Side-chain changes in a minibinder against a Marinifilaceae chalcone isomerase domain-containing protein

The target is a chalcone isomerase domain-containing protein from Marinifilaceae.

Target sequence: MKKTLIIFLLLSSFYGFSQTRVGGVEFPKELIIKDNHLQLKGAGTRVKLWMDMYAMGLYLSTDRKDADKIIIADESMGIRLEIISGLITSEKMEKATREGFKNATNGEMENIKQEIEDFISIFMGDIEKKDVFEFIYSPTIGTMVYKNGELKQAIRGLSFKQALFGIWLCNKPADKSLKEKLVN

Starting binder sequence: MSRREEYEEFLERLFEGYKSDGPEIFEELDDDEMRVFIELLSSRKGPGYRRLRRDLERLFRRRAAQ

Backbone model:
Amino acid sequence: MKKTLIIFLLLSSFYGFSQTRVGGVEFPKELIIKDNHLQLKGAGTRVKLWMDMYAMGLYLSTDRKDADKIIIADESMGIRLEIISGLITSEKMEKATREGFKNATNGEMENIKQEIEDFISIFMGDIEKKDVFEFIYSPTIGTMVYKNGELKQAIRGLSFKQALFGIWLCNKPADKSLKEKLVN
Amino acid sequence: MSRREEYEEFLERLFEGYKSDGPEIFEELDDDEMRVFIELLSSRKGPGYRRLRRDLERLFRRRAAQ
């Protein structure tokens, strides 16, 4: 009886700390892609005028603290993004994403122009609350883009991965507070 | 929550920020958001809402003229 209670309390504590909750969204501590295990580095929300627009988690295969090193690293890593607000539209996401690529590359996007267009196409169509996007990079495949668990695109190239992750992690990020939460 | 209810909540947050920080908070608004807020404010009463609407309308017209 006492040992059963202790075991139950330990299990409850373990499950309670195995996830991170931000903006009402739960982020698992680990994502498994093929043979790689990605660990949650940090999670936060994109906020506009005190309203949560989406929640995001950054997942790494090697624990790194420096955003610039995360951007340049040719190793498995991922982003999980869940839409919180119904105010987000495909047009708004496309516009914000194009601005993010411009900032992440300092306007030098010629070598990845087609990859950017391929990526942007995943936002064509309706975006709804609770839609989940996952951008999973591996050196051998490139960036696998998932919507609600379904693979939509695989986009090759380290230069594209660096630009994509740079949207949130570069020195002119989409949201400075979110960047800090992602790399905590 | 419906999209209209989300815009009403967003408007209340905008009004609070406007009262404390002034119109510079509008930089994050896009044209669609400004148009919706201007419409929602048309039925709101009180000098605070009227000032907010006036400032939004000025910014909206300025962006349309560029």
């Amino acid at each position: 009886m006492k040992k059963t209670l202790i075991i139950f309390l330990l299990l409850s504590s373990f499950y309670g700390f195995s996830q991170t909750r931000v903006g009402g969204v739960e982020f698992p501590k680990e994502l498994i892609i093929k043979d790689n295990h990605l660990q949650l580095k940090g999670a936060g929300t994109r906020v506009k005028l005190w309203m949560d627009m989406y929640a995001m988690g950054l997942y790494l295969s090697t624990d790194r603290k420096d955003a610039d090193k995360i951007i340049i690293a040719d190793e498995s890593m991922g982003i999980r993004l869940e839409i919180i607000s119904g105010l987000i539209t495909s047009e708004k996401m496309e516009k914000a994403t194009r601005e993010g690529f411009k900032n992440a590359t300092n306007g030098e996007m010629e070598n990845i122009k087609q990859e950017i267009e391929d990526f942007i196409s995943i936002f064509m169509g309706d975006i709804e609350k609770k839609d989940v996007f996952e951008f999973i990079y591996s050196p051998t495949i490139g960036t696998m883009v998932y919507k609600n668990g379904e693979l939509k695109q695989a986009i090759r190239g380290l230069s594209f991965k660096q630009a994509l992750f740079g949207i949130w992690l570069c020195n002119k990020p989409a949201d400075k507070s979110l960047k800090e939460k992602l790399v905590n | 929550m419906s999209r209209r209810e989300e815009y009403e909540e967003f408007l209340e947050r905008l009004f609070e920020g406007y009262k404390s920080d002034g119109p510079e908070i509008f930089e994050e608004l896009d044209d669609d958001e400004m148009r919706v807020f201007i419409e929602l404010l048309s039925s709101r009463k009180g000098p605070g809402y009227r000032r907010l609407r006036r400032d939004l309308e000025r910014l909206f017209r300025r962006r349309a003229a560029q």

All structures and binding effects described here come from prediction rather than experiment.

The first candidate makes E9F and F10W in the binder's first helix, and computed binding goes up sharply. F9, like the glutamate before it, lies against target M51. W10 keeps the old contacts with target K48, L49, M51 and L87, reaches M53, and hydrogen-bonds to the L49 backbone. An indole plausibly suits this largely greasy patch by offering both a broad ring and a donor, although the changes are not separated here. This candidate becomes the reference.

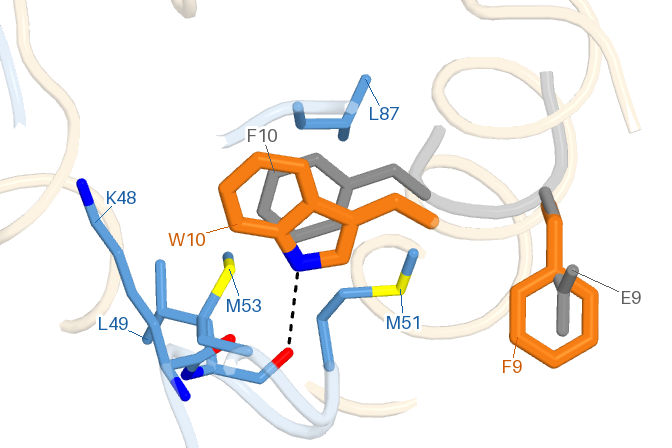
F10W and E9F beside target K48, L49, M51, M53 and L87, with old side chains gray, new ones orange and target residues blue. In every panel, a dashed line is a polar contact in that particular model; the text goes by what most predictions agree on, which may be fewer bonds.

E33P, in the binder's third helix, is computed to be strongly unfavorable, with no reliable placement on the target. In the reference, E33 forms salt bridges with target K48 and K92. Proline removes that charge and may also distort the helix.

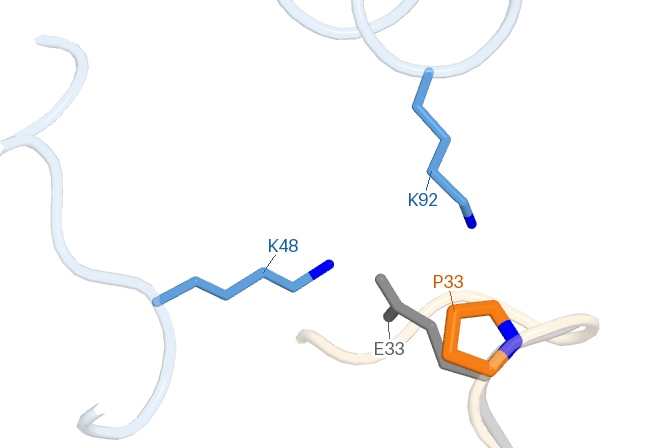
E33P laid onto the reference pose, with target K48 and K92.

Combining F9R with E33A underperforms by a wide margin in silico. Neither new side chain holds a steady contact, so the packing against target M51 and the bridges to K48 and K92 disappear together. Binder W10 also loses target K48 and M53. Alanine suits a helix, which hints that the acid itself matters, but F9R confounds the comparison.

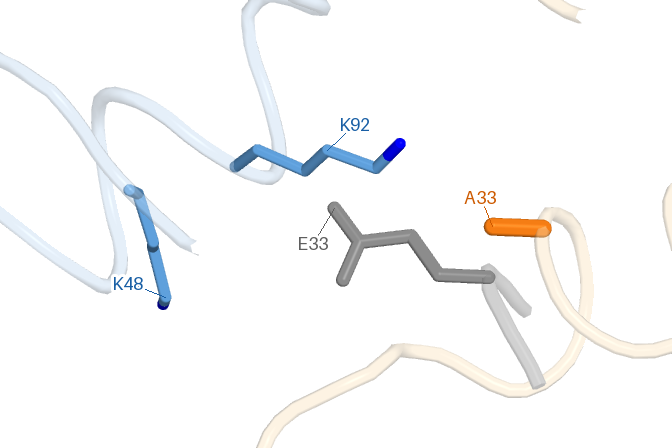
E33A with target K48 and K92.

With E28D and E33K, computed binding drops steeply and the pose becomes uncertain. Binder E28 in the reference touches target L49 and makes a backbone hydrogen bond with K48. Aspartate shortens its reach, while lysine at 33 would face the target lysines that glutamate attracted. Repulsion is a likely contributor.

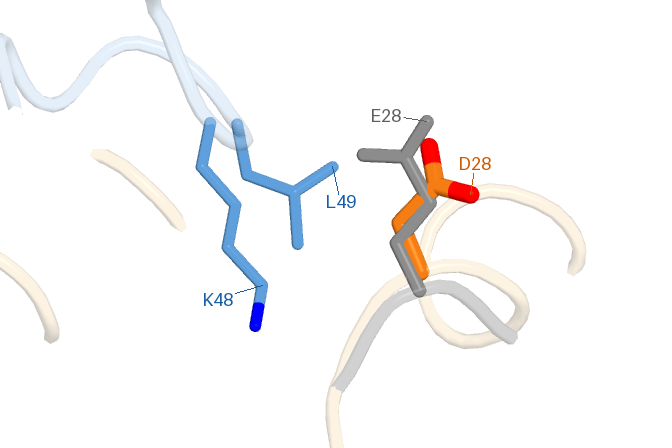
E28D laid onto the reference pose, with target K48 and L49.

The pairing of E6Y and I25V is computed to be highly unfavorable. Binder E6 hydrogen-bonds to target S85 and the G86 backbone and pairs with K129, whereas Y6 retains only packing against L87. V25 merely grazes target L49 and W50, where isoleucine rested against W50. The binder shifts, and its R3 and Y7 leave target L87, perhaps because the polar anchor is gone.

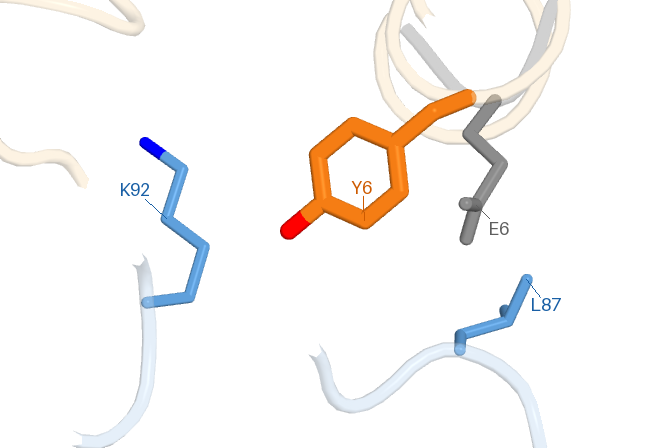
E6Y with target L87 and K92, the old binder laid onto the new pose.

R13M leaves computed binding essentially level. Methionine still lies against target W50 but cannot make arginine's hydrogen bond to that residue's backbone, so the bond appears dispensable. The reference stays as it is.

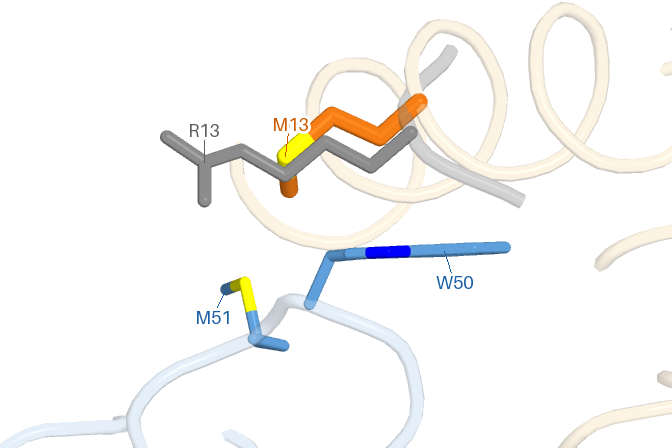
R13M with target W50 and M51.

A candidate carrying R13K and D32E outperforms the reference in silico. K13 keeps the packing against target W50 without the backbone bond. D32 only brushed target K92, and the longer E32 forms a salt bridge with it. That reach is a plausible source of the gain, though neither change is tested alone. Both enter the reference.

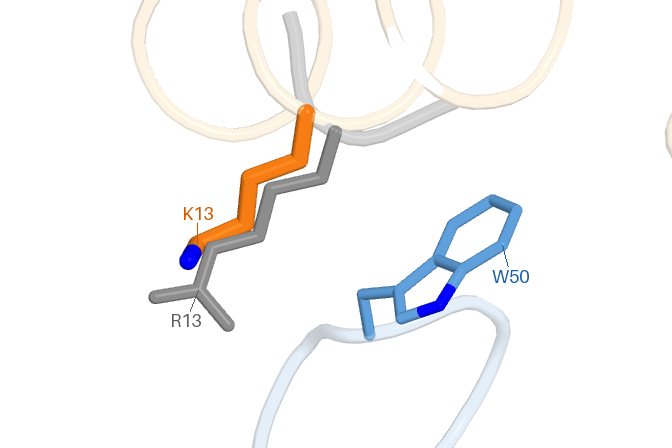
R13K with target W50.

R3S together with D30Y is computed to be about neutral and is not retained. S3 largely gives up arginine's contact with target L87, and Y30 trades a salt bridge to target K92 for packing against K92 and K95. Binder E32 also loses its bridge to K92, while Y7 gains a hydrogen bond to it. These gains and losses may offset each other.

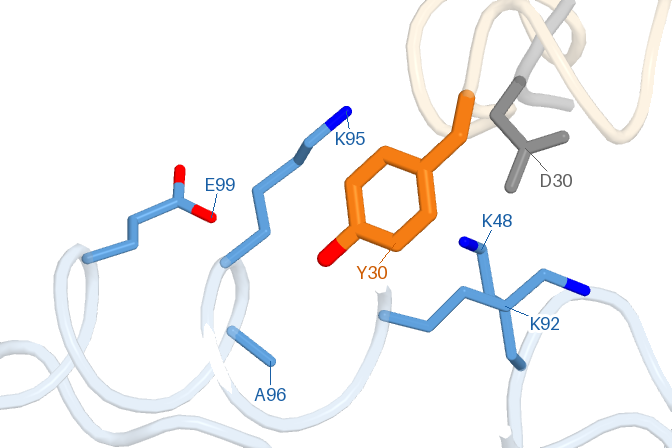
D30Y with target K48, K92, K95, A96 and E99.

Computed binding falls heavily with E6W and Y7W, and no dependable pose emerges. In the reference, both binder positions lie against target L87, and E6 also contacts S85 and hydrogen-bonds to the G86 backbone. Adjacent tryptophans may crowd this loop, and the substitution again removes the carboxylate at 6.

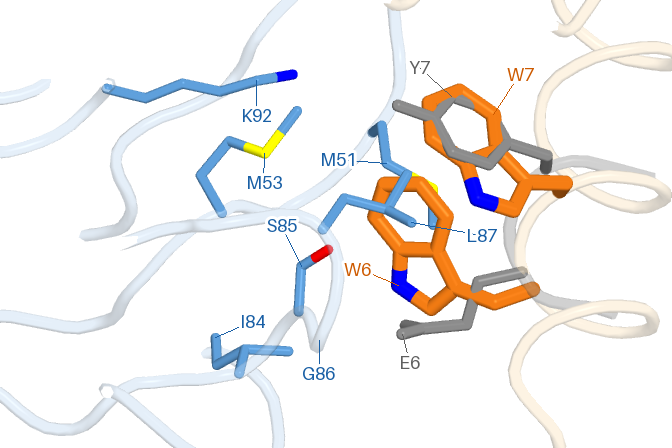
E6W and Y7W laid onto the reference pose, with target M51, M53, I84, S85, G86, L87 and K92.

The candidate with F9M and L29V underperforms in silico. M9 preserves the contact with target M51, but V29 hardly reaches target L49, against which leucine sat. The shorter side chain at 29 is therefore the likelier cause.

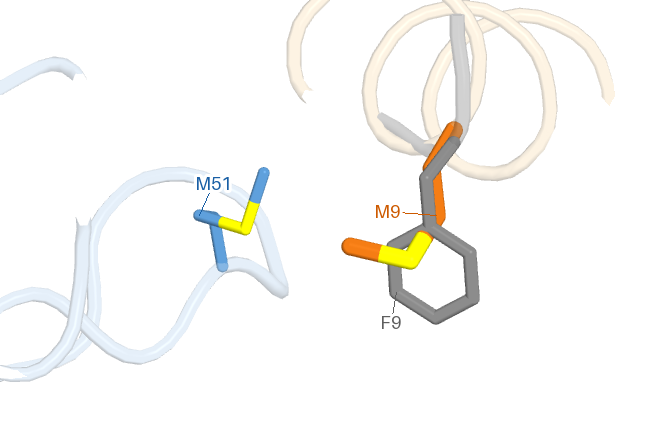
F9M with target M51.

F26L, in the binder's second helix, is computed to be favorable and joins the reference. Neither side chain contacts the target steadily. Elsewhere, binder Y7 gains a hydrogen bond to target K92 and binder L14 loses touch with W50. An adjustment of the binder's own packing is possible, but the contacts do not clearly explain the gain.

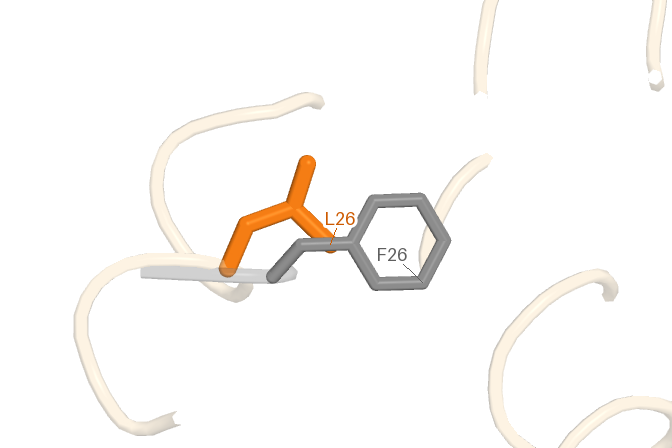
F26L, with no target residue near enough to be drawn.

On its own, I25V makes little difference to computed binding and is set aside. Valine maintains isoleucine's contact with target W50. This tolerance points to E6Y as the main liability in the earlier pairing, although the reference has since changed.

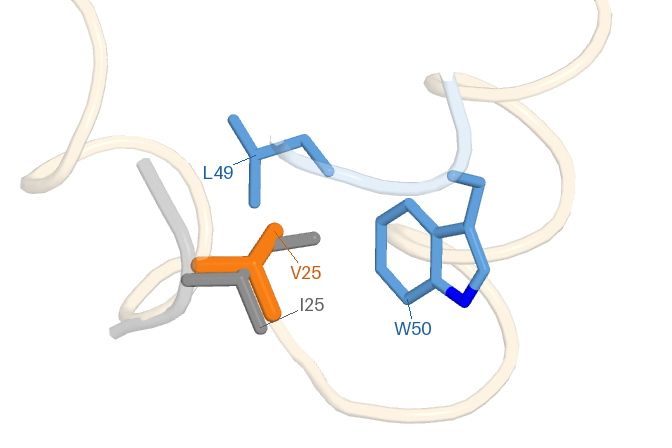
I25V with target L49 and W50.

F9V performs on a par with the reference in silico and is not adopted. Valine has no steady contact with target M51, but binder K13 now lies against that residue and may compensate. An aromatic ring at 9 thus appears optional.

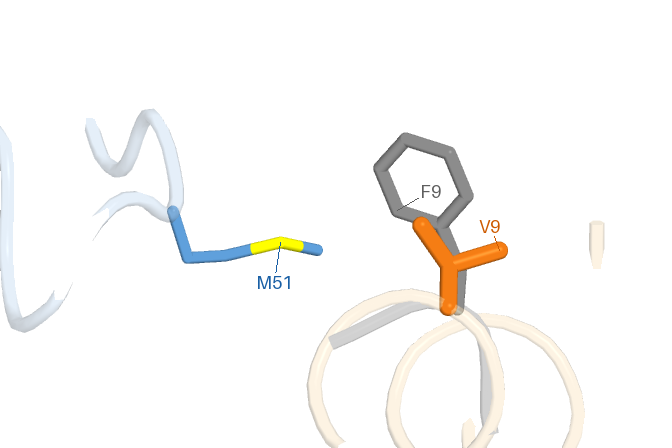
F9V with target M51.

When I25V is combined with K45R, computed binding again holds steady, and the reference stands. V25 still meets target W50. Binder position 45 lies in a loop without steady target contact as either lysine or arginine, consistent with the lack of effect.

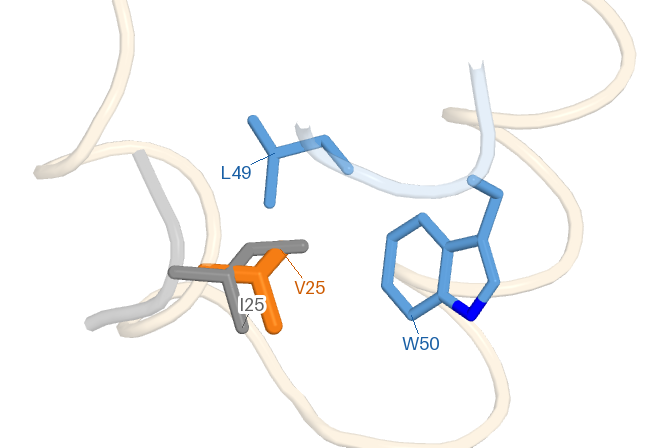
I25V with target L49 and W50.

The reversion W10F sends computed binding far down. Phenylalanine still touches target L49, M51 and L87, but loses K48, M53 and the hydrogen bond to the L49 backbone. Binder R3 and L14 also lose their contacts with target L87 and L49, respectively. This isolated change supports tryptophan as the main source of the first candidate's gain, probably through both its size and its ring NH.

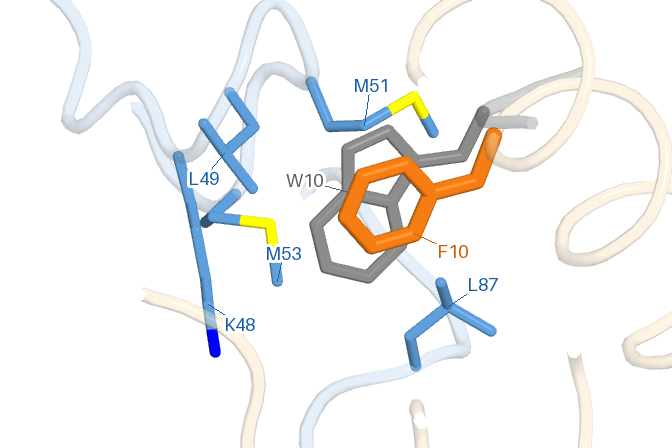
W10F with target K48, L49, M51, M53 and L87.

L29V alone is computed to be unfavorable. Valine again only skims target L49, and a new salt bridge between binder D30 and target K48 does not make up the deficit. Leucine's extra length appears useful, and its loss could account for the earlier result with F9M.

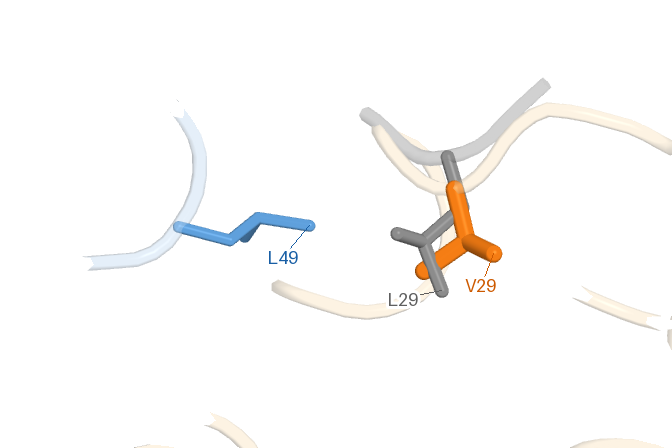
L29V with target L49.

The best design overall is the reference carrying E9F, F10W, R13K, F26L and D32E. It far outperforms the starting binder in silico, and its interface is predicted with confidence.

Final binder sequence: MSRREEYEFWLEKLFEGYKSDGPEILEELDDEEMRVFIELLSSRKGPGYRRLRRDLERLFRRRAAQ

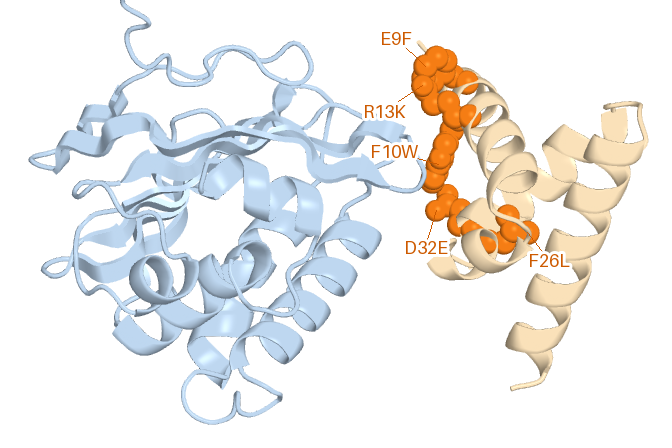
The final complex, with the target pale blue, the binder pale orange and side chains that differ from the start shown as orange spheres.

Against this target, the predictions favor tryptophan at binder position 10, covering the patch around target L49, M51, M53 and L87 and hydrogen-bonding to the L49 backbone. Leucine at 29 extends the nonpolar contact with L49. On the polar side, they favor glutamate at 6 for target S85, G86 and K129, and glutamate at 33 for K48 and K92, though the evidence for both comes mostly from paired changes. Glutamate at 32, introduced with lysine at 13, is also favored, as is leucine at 26 for reasons that remain unclear.

Binder positions 9, 13 and 25, facing target W50 and M51, accept some variety among side chains with a nonpolar portion, and 3 and 30 tolerate the combination tested. The predictions argue against shrinking the side chains at 10 or 29, placing bulky aromatics at 6, and replacing the acid at 33 with proline, alanine or lysine.